# Mutating an antibody Fv against a DUF3173 family protein

The target, a DUF3173 family protein from Gemella: MITITYKDVMHLGFPKHTARSVIKQAKVQLVNRGYTIYENNRIGTVPKEIVEEILGLKFPIQEDIA

The starting antibody Fv: VH: QVQLVQSGAEVKKPGASVKVSCKASGYTFTNYQIHWVRQAPGQGLEWVGWIHPDFGIDFYAQKFRGRVTMTRDTSISTAYMELSRLRSDDTAVYYCARMLPPTTGYYGSFDPWGRGTLVTVSS VL: QAVLTQPPSVSGAPGQRVTISCTGSSSFIGGGYYVHWYQQLPGTAPKLLIYENNKRPSGVPDRFSGSKSGTSASLAITGLQAEDEADYYCQSFDSSTGAIVFGGGTQLTVL

The two are predicted to dock like this:
């Protein structure tokens, strides 16, 4: 499973506060779906798929951006 | 049938605020971002920002940060855009549009669009 | 300023082929990001015409086609018809700002 941090969201051009909010809301939603490990404030990574839902995009499997 | 129905035309004075609504039907409102795009008379399309109705996350074009707020009411499947401290160059048709996620890659497309809401700012 | 550059206008006679270009002003379009195209008939909302570079939604005739190469995308219209007279916009994503970007638009006139 590929996981995403707020830094990966920032690499798409989003400011830090937006990127952190995306990760926070991803964790809230994962807890609501029964993944209670994400209640842990020290976990800073989430599966890429929920971030893709929030942002309306897909992370490429292997980005060719030079 | 999937549609976005927008509120009616508005006439405002400089310095006022306007709030435009966009009611979704025919799909699960909470699954898709709603974007706002404006078009000044005789001009091109200008992206304003988006809100994700489920997560409540919003993101705005830098030009509009500090003057625009996007909200939603999921109980009535409605998105809102409020623009404050209006000036004459805010005169435009304001469209809402649903973003369809891409099959691969980074970006989605917009389908459908609302009919637009004309906001006229004049003294 | 638009990051995506389109010609302001193009024209063609009925039955002809026209193309409309969409070029990024930096490496961001060349980063593998999709280009989408919208048709805006006079007095109406934009309508999705081509998505993900070259795909047509249901109901769009196959005389509309899209392509992308390097930092440039192209919309082609063959068998030009009077009802094709409209404004055409490309749209992509700017990864330096996280923003959606539209091209400046192209007014197609059918002669």
């Amino acid at each position: 499973m590929i996981t995403i941090t707020y830094k990966d969201v920032m690499h798409l051009g989003f400011p830090k506060h937006t990127a952190r909010s995306v990760i926070k809301q991803a964790k809230v939603q994962l807890v609501n779906r029964g993944y209670t490990i994400y209640e842990n404030n020290r976990i800073g990574t989430v599966p890429k798929e929920i971030v893709e839902e929030i942002l309306g995009l897909k992370f490429p499997i292997q980005e060719d951006i030079a | 049938q999937v549609q976005l129905v927008q509120s009616g035309a508005e006439v405002k004075k400089p310095g006022a605020s306007v709030k435009v609504s966009c009611k979704a039907s025919g799909y699960t409102f909470t699954n898709y971002q709603i974007h706002w795009v404006r078009q000044a008379p005789g001009q091109g399309l200008e992206w304003v920002g988006w809100i994700h109705p489920d997560f409540g996350i919003d993101f705005y074009a830098q030009k509009f940060r500090g003057r625009v707020t996007m909200t939603r009411d999921t109980s009535i499947s409605t998105a809102y855009m409020e623009l404050s401290r209006l000036r004459s160059d805010d005169t435009a048709v304001y469209y809402c549009a649903r973003m369809l996620p891409p099959t691969t890659g980074y970006y989605g497309s917009f389908d459908p669009w609302g009919r637009g809401t004309l906001v006229t700012v004049s003294s | 300023q638009a990051v995506l550059t389109q010609p302001p206008s193009v024209s063609g006679a009925p039955g002809q082929r026209v193309t409309i270009s969409c070029t990024g002003s930096s490496s961001f379009i060349g980063g593998g990001y999709y280009v989408h195209w919208y048709q805006q008939l006079p007095g109406t909302a934009p309508k999705l015409l081509i998505y993900e570079n070259n795909k047509r939604p249901s109901g769009v005739p196959d005389r509309f086609s899209g392509s992308k190469s390097g930092t440039s995308a192209s919309l082609a219209i063959t068998g030009l018809q009077a009802e094709d007279e409209a404004d055409y916009y490309c749209q992509s994503f700017d990864s330096s700002t996280g923003a959606i970007v539209f091209g400046g638009g192209t007014q197609l006139t059918v002669l």

The site combined helical target residues, including Leu12, Gln29 and Glu53 to Leu55, with loops at Gly13 to Pro15 and Gly56 to Pro60. It offered both nonpolar side chains and exposed backbone groups. These structures and binding outcomes were computed, with nothing measured experimentally.

HC and LC mark the antibody's heavy and light chains, each numbered sequentially. Every variant was compared with the baseline, the best design so far, and only mutations with a predicted gain were kept.

## 1. HC glycine 105 to glutamine

Mutating HC glycine 105 to glutamine left predicted binding about the same. In CDR-H3, glycine had only grazed target Lys58 and Phe59, and the longer, polar glutamine found no lasting partner.

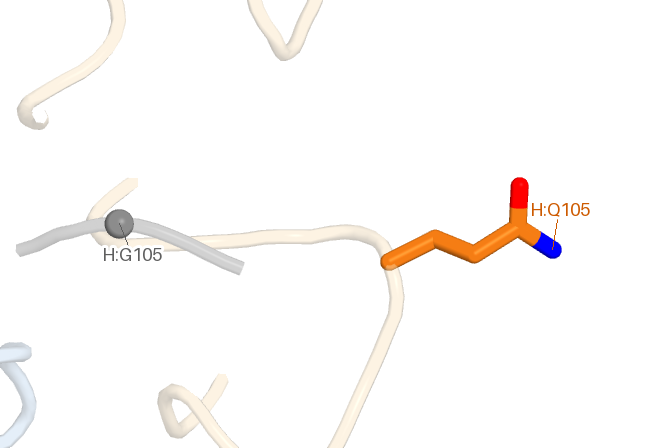
HC glycine 105 (gray) to glutamine (orange), with the old binder overlaid on the new pose and no target residue (blue elsewhere) near enough to draw. In every panel, a dashed line is a polar contact in that particular model; the description keeps to bonds found in a majority of the models.

## 2. HC aspartate 54 to phenylalanine

HC aspartate 54 to phenylalanine gave a predicted gain and became the baseline. This CDR-H2 position traded a hydrogen bond to target Gln29 for packing against it, while HC Phe55 lost contact with target Ile50. An uncharged ring may have been easier to bury there than a carboxylate.

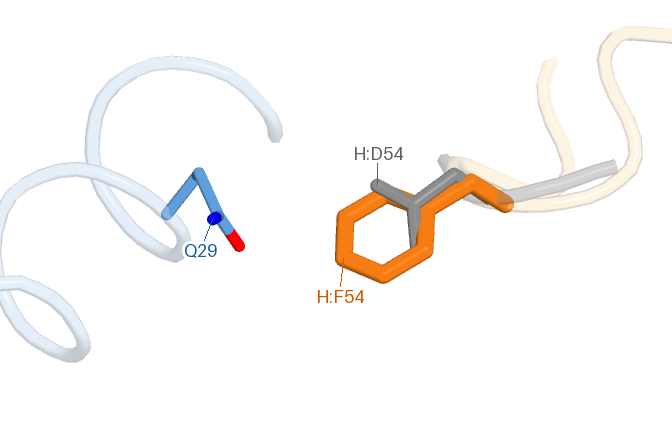
HC aspartate 54 to phenylalanine, beside target Gln29.

## 3. HC phenylalanine 59 to leucine

Changing HC phenylalanine 59 to leucine brought a predicted loss. The CDR-H2 residue still met target Phe14 and Pro15, and now reached Thr18 too. A flat aromatic face probably suited the target's phenylalanine and proline rings better than a branched chain did.

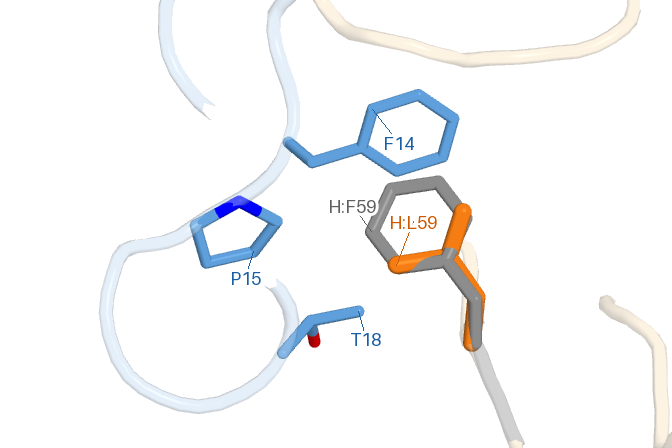
HC phenylalanine 59 to leucine, with target Phe14, Pro15 and Thr18.

## 4. HC proline 102 to aspartate

HC proline 102 to aspartate caused a large predicted loss. In this baseline, the proline only brushed target Gly56 and Lys58, yet the variant could not be placed reliably. Proline restricts the backbone, so its contribution may have included shaping CDR-H3.

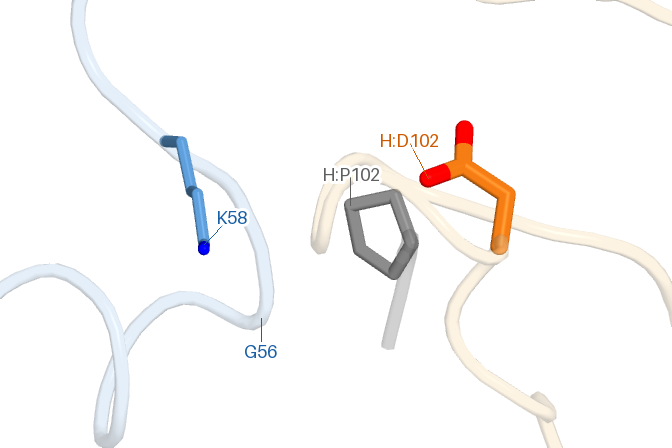
HC proline 102 to aspartate, near target Gly56 and Lys58.

## 5. HC glutamine 33 to glutamate

With HC glutamine 33 mutated to glutamate, the predicted loss was large. This CDR-H1 glutamine had hydrogen-bonded to the backbone of target Ile54 and Leu55, whereas the variant's binding mode was uncertain. Charged glutamate has a similar shape but cannot donate hydrogen bonds to backbone carbonyls, a likely reason.

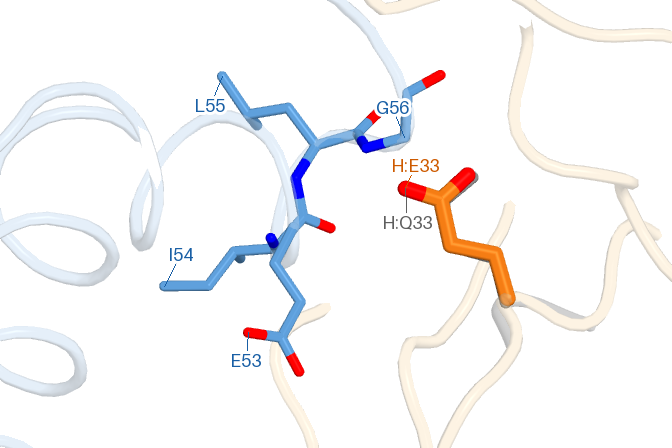
HC glutamine 33 to glutamate, overlaid on the earlier pose beside target Glu53 to Gly56.

## 6. HC histidine 52 to tyrosine

The mutation of HC histidine 52 to tyrosine produced a steep predicted loss. Histidine had rested against target Ile54, and no dependable complex emerged with tyrosine. The larger ring may have crowded this part of CDR-H2.

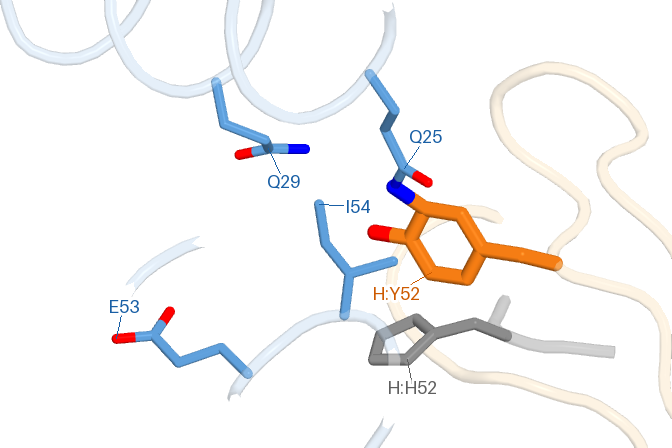
HC histidine 52 to tyrosine, with target Gln25, Gln29, Glu53 and Ile54.

## 7. LC phenylalanine 93 to isoleucine

LC phenylalanine 93 to isoleucine led to a large predicted loss. The CDR-L3 ring had made only glancing contact with target Leu12, Phe14 and Leu57, but without it the antibody's placement became doubtful. Those light contacts alone did not explain so large an effect.

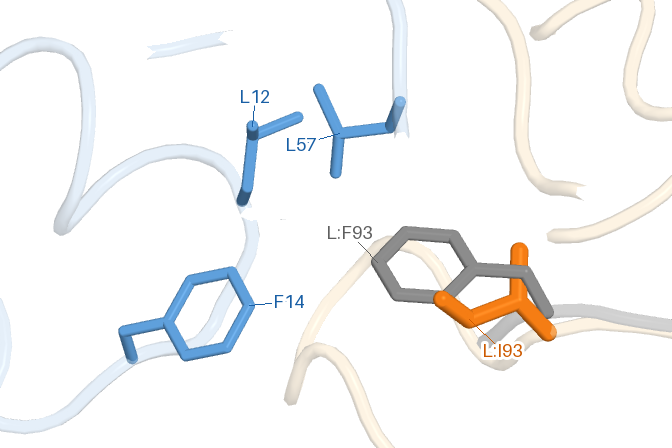
LC phenylalanine 93 to isoleucine, overlaid on the earlier pose with target Leu12, Phe14 and Leu57.

## 8. HC methionine 99 to leucine

Mutating HC methionine 99 to leucine yielded a predicted gain and was carried forward. Both side chains lay against target Gly56 from CDR-H3, and LC Ser95 now also met target Leu12. The less flexible leucine may have fitted the exposed glycine backbone at a lower cost in lost motion.

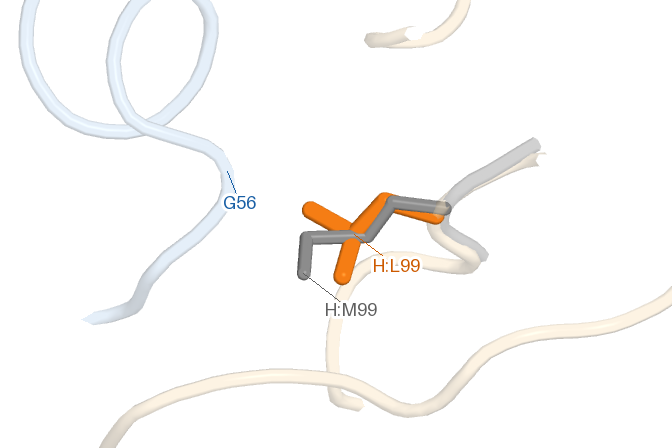
HC methionine 99 to leucine, beside target Gly56.

## 9. HC proline 102 to glycine

For HC proline 102 to glycine, the result was a large predicted loss. The baseline's packing against target Leu57 and Lys58 dwindled to faint contact with Gly56 and Lys58, and HC Phe55 lost touch with target Glu53. Like aspartate, glycine removed both a nonpolar ring and a backbone restraint, either of which could have mattered.

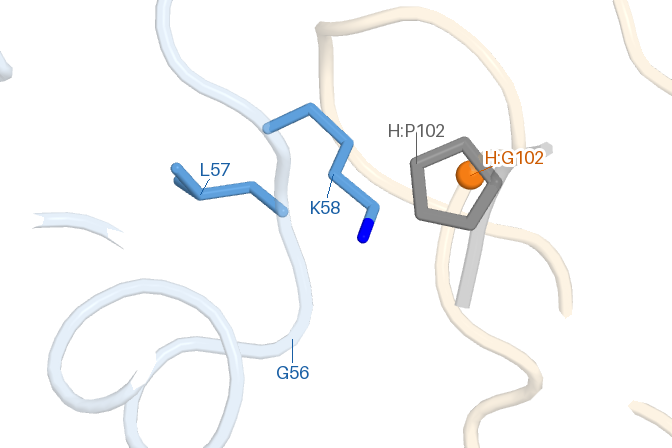
HC proline 102 to glycine, with target Gly56, Leu57 and Lys58.

## 10. HC glutamine 33 to tryptophan

HC glutamine 33 to tryptophan incurred a heavy predicted loss. No trustworthy arrangement replaced the one in which glutamine bonded to the backbone of target Ile54 and Leu55. Tryptophan can donate a hydrogen bond, but its bulky ring presumably could not match the amide's geometry.

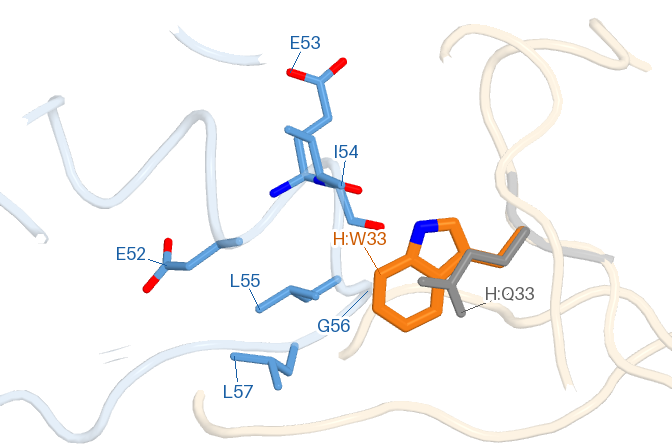
HC glutamine 33 to tryptophan, overlaid on the earlier pose beside target Glu52 to Leu57.

## 11. HC phenylalanine 55 to valine

Shrinking HC phenylalanine 55 to valine gave a large predicted loss. The CDR-H2 ring had covered target Gln29, Glu53 and Ile54, whereas valine met only Gln25. HC His52 and Phe54 also picked up target Gln25, but HC Ile57, HC Tyr107 and LC Phe93 lost contacts with target Ile54, Leu55 and Leu12, respectively. Removing the ring apparently shifted the wider interface.

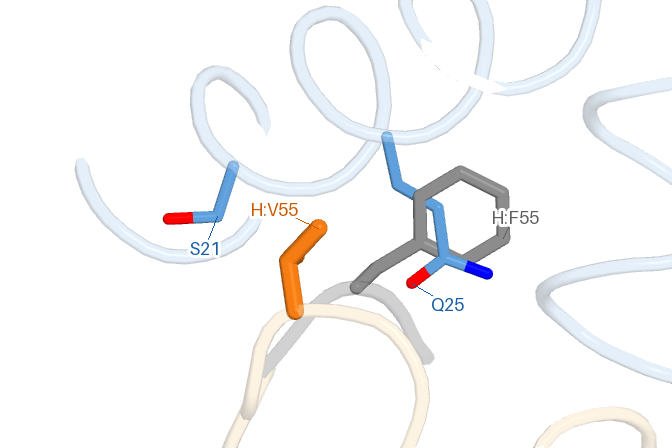
HC phenylalanine 55 to valine, with the old binder overlaid on the new pose near target Ser21 and Gln25.

## 12. LC serine 95 to threonine

LC serine 95 to threonine was essentially neutral in the prediction. Both residues packed against target Leu12 and formed a backbone-to-backbone hydrogen bond with Gly13. That bond did not involve the side chain, which probably explained the tolerance at this CDR-L3 position.

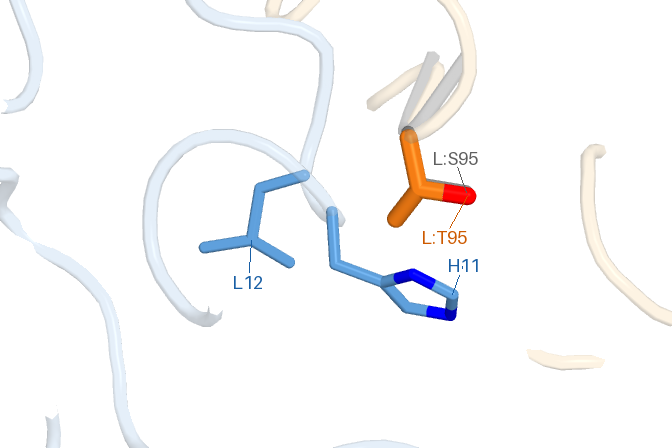
LC serine 95 to threonine, near target His11 and Leu12.

## 13. LC tyrosine 34 to serine

Changing LC tyrosine 34 to serine delivered a predicted gain and set a new baseline. Neither residue made steady contact with the target from CDR-L1, so the effect was presumably indirect. HC Tyr106 gained packing against target Lys58 and Phe59, as did LC Phe93 against target Leu57. Meanwhile, HC Tyr107 lost its hydrogen bond to the backbone of target Leu55, and LC Phe93 and Ser95 stopped packing against target Leu12. The smaller side chain may have let nearby loops settle differently.

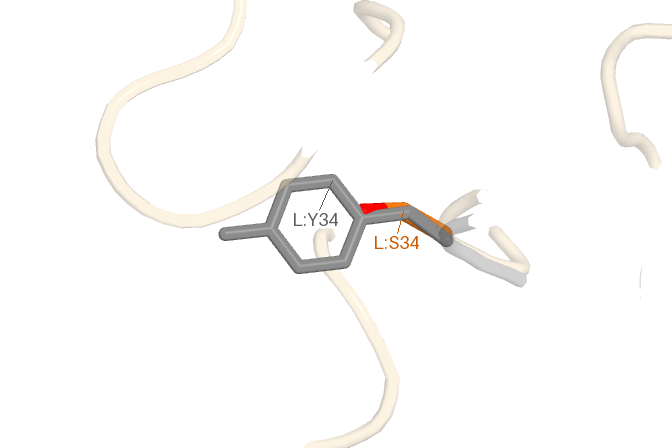
LC tyrosine 34 to serine, with no target residue near enough to draw.

## 14. LC phenylalanine 93 to isoleucine

On the new baseline, LC phenylalanine 93 to isoleucine again caused a large predicted loss. The ring had now been seated against target Phe14 and Leu57, while isoleucine held no stable contact. Hydrophobicity alone seemed insufficient without the ring's reach and shape.

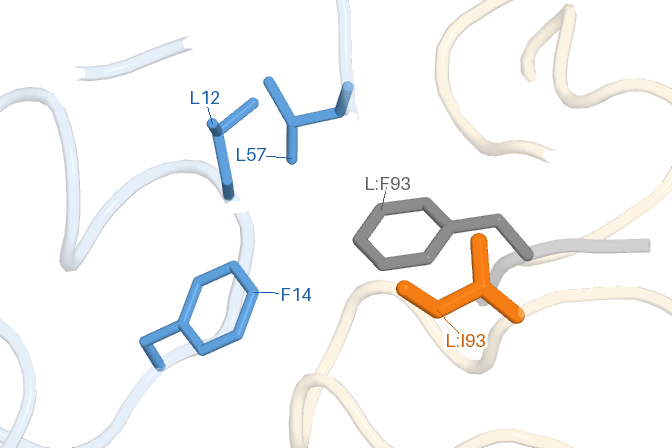
LC phenylalanine 93 to isoleucine, with target Leu12, Phe14 and Leu57.

## 15. HC glutamine 33 to valine

HC glutamine 33 to valine resulted in a large predicted loss. Valine's side chain could not hydrogen-bond to the backbone of target Ile54 and Leu55, and the modelled complex was unreliable. Together with glutamate and tryptophan, it suggested that this position needed a donor of glutamine's size and shape.

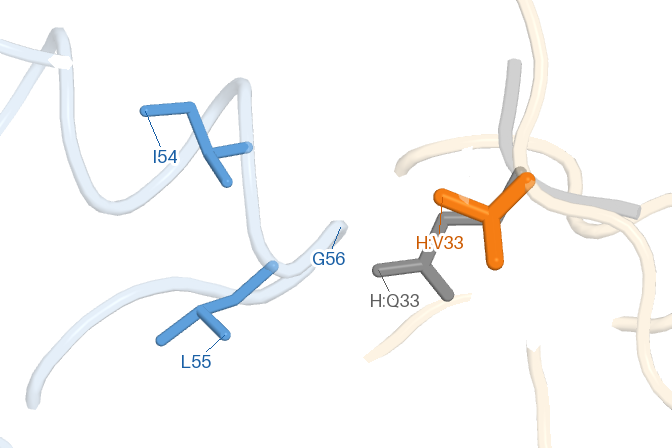
HC glutamine 33 to valine, beside target Ile54, Leu55 and Gly56.

## 16. LC serine 95 to asparagine

Mutating LC serine 95 to asparagine made little predicted difference. Asparagine kept the backbone bond to target Gly13 and restored packing against Leu12, without evident benefit. As with threonine, the backbone appeared to matter more than the side chain.

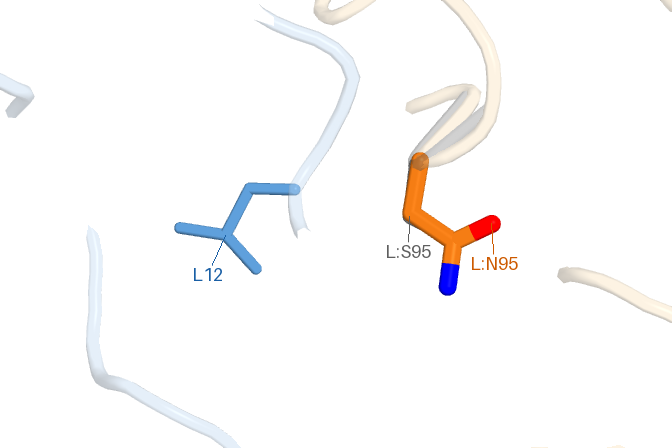
LC serine 95 to asparagine, beside target Leu12.

## 17. HC phenylalanine 55 to tyrosine

With HC phenylalanine 55 changed to tyrosine, predicted binding held level, so phenylalanine stayed. Tyrosine preserved the packing against target Gln29, Glu53 and Ile54, reached Gln25 and hydrogen-bonded to Glu53, while HC Ile57 lost target Ile54. That lost contact, or the cost of stripping water from the hydroxyl, may have offset the additions.

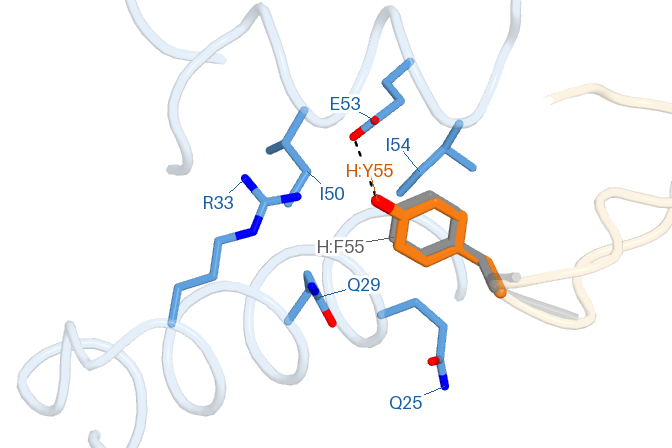
HC phenylalanine 55 to tyrosine, with target residues including Gln25, Gln29, Glu53 and Ile54.

## The best design and what the predictions favored

The best design overall: VH: QVQLVQSGAEVKKPGASVKVSCKASGYTFTNYQIHWVRQAPGQGLEWVGWIHPFFGIDFYAQKFRGRVTMTRDTSISTAYMELSRLRSDDTAVYYCARLLPPTTGYYGSFDPWGRGTLVTVSS VL: QAVLTQPPSVSGAPGQRVTISCTGSSSFIGGGYSVHWYQQLPGTAPKLLIYENNKRPSGVPDRFSGSKSGTSASLAITGLQAEDEADYYCQSFDSSTGAIVFGGGTQLTVL

It combined HC aspartate 54 to phenylalanine, HC methionine 99 to leucine and LC tyrosine 34 to serine. Together they gave a large predicted gain over the start and a confidently modelled interface.

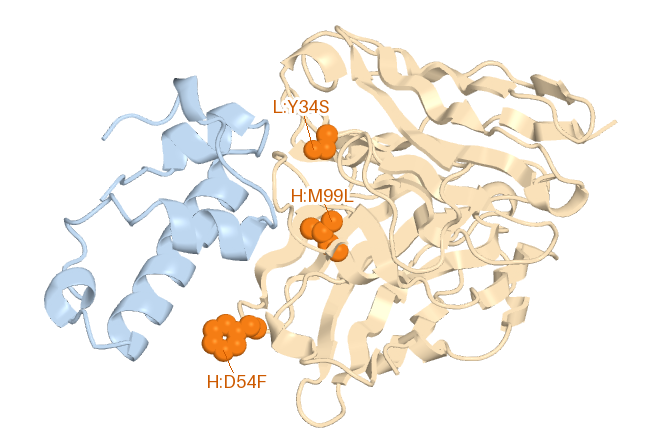
The final complex, with the target pale blue, the antibody pale orange and the mutated side chains as orange spheres.

The predictions favored an amide at HC 33 to bond with the backbone of target Ile54 and Leu55, histidine at HC 52 against target Ile54, and proline at HC 102 beside target Leu57 and Lys58. They favored aromatic rings at HC 54 and 55 over the target's Gln29, Glu53 and Ile54 patch, and at HC 59 and LC 93 around target Phe14. Leucine was preferred at HC 99 and the small serine at LC 34, while LC 95, bonding through its backbone, accepted other small polar residues. The changes to avoid were replacing the interface's aromatic rings with branched aliphatic chains, enlarging HC His52 to tyrosine, removing HC Pro102, and altering the charge or shape of HC Gln33.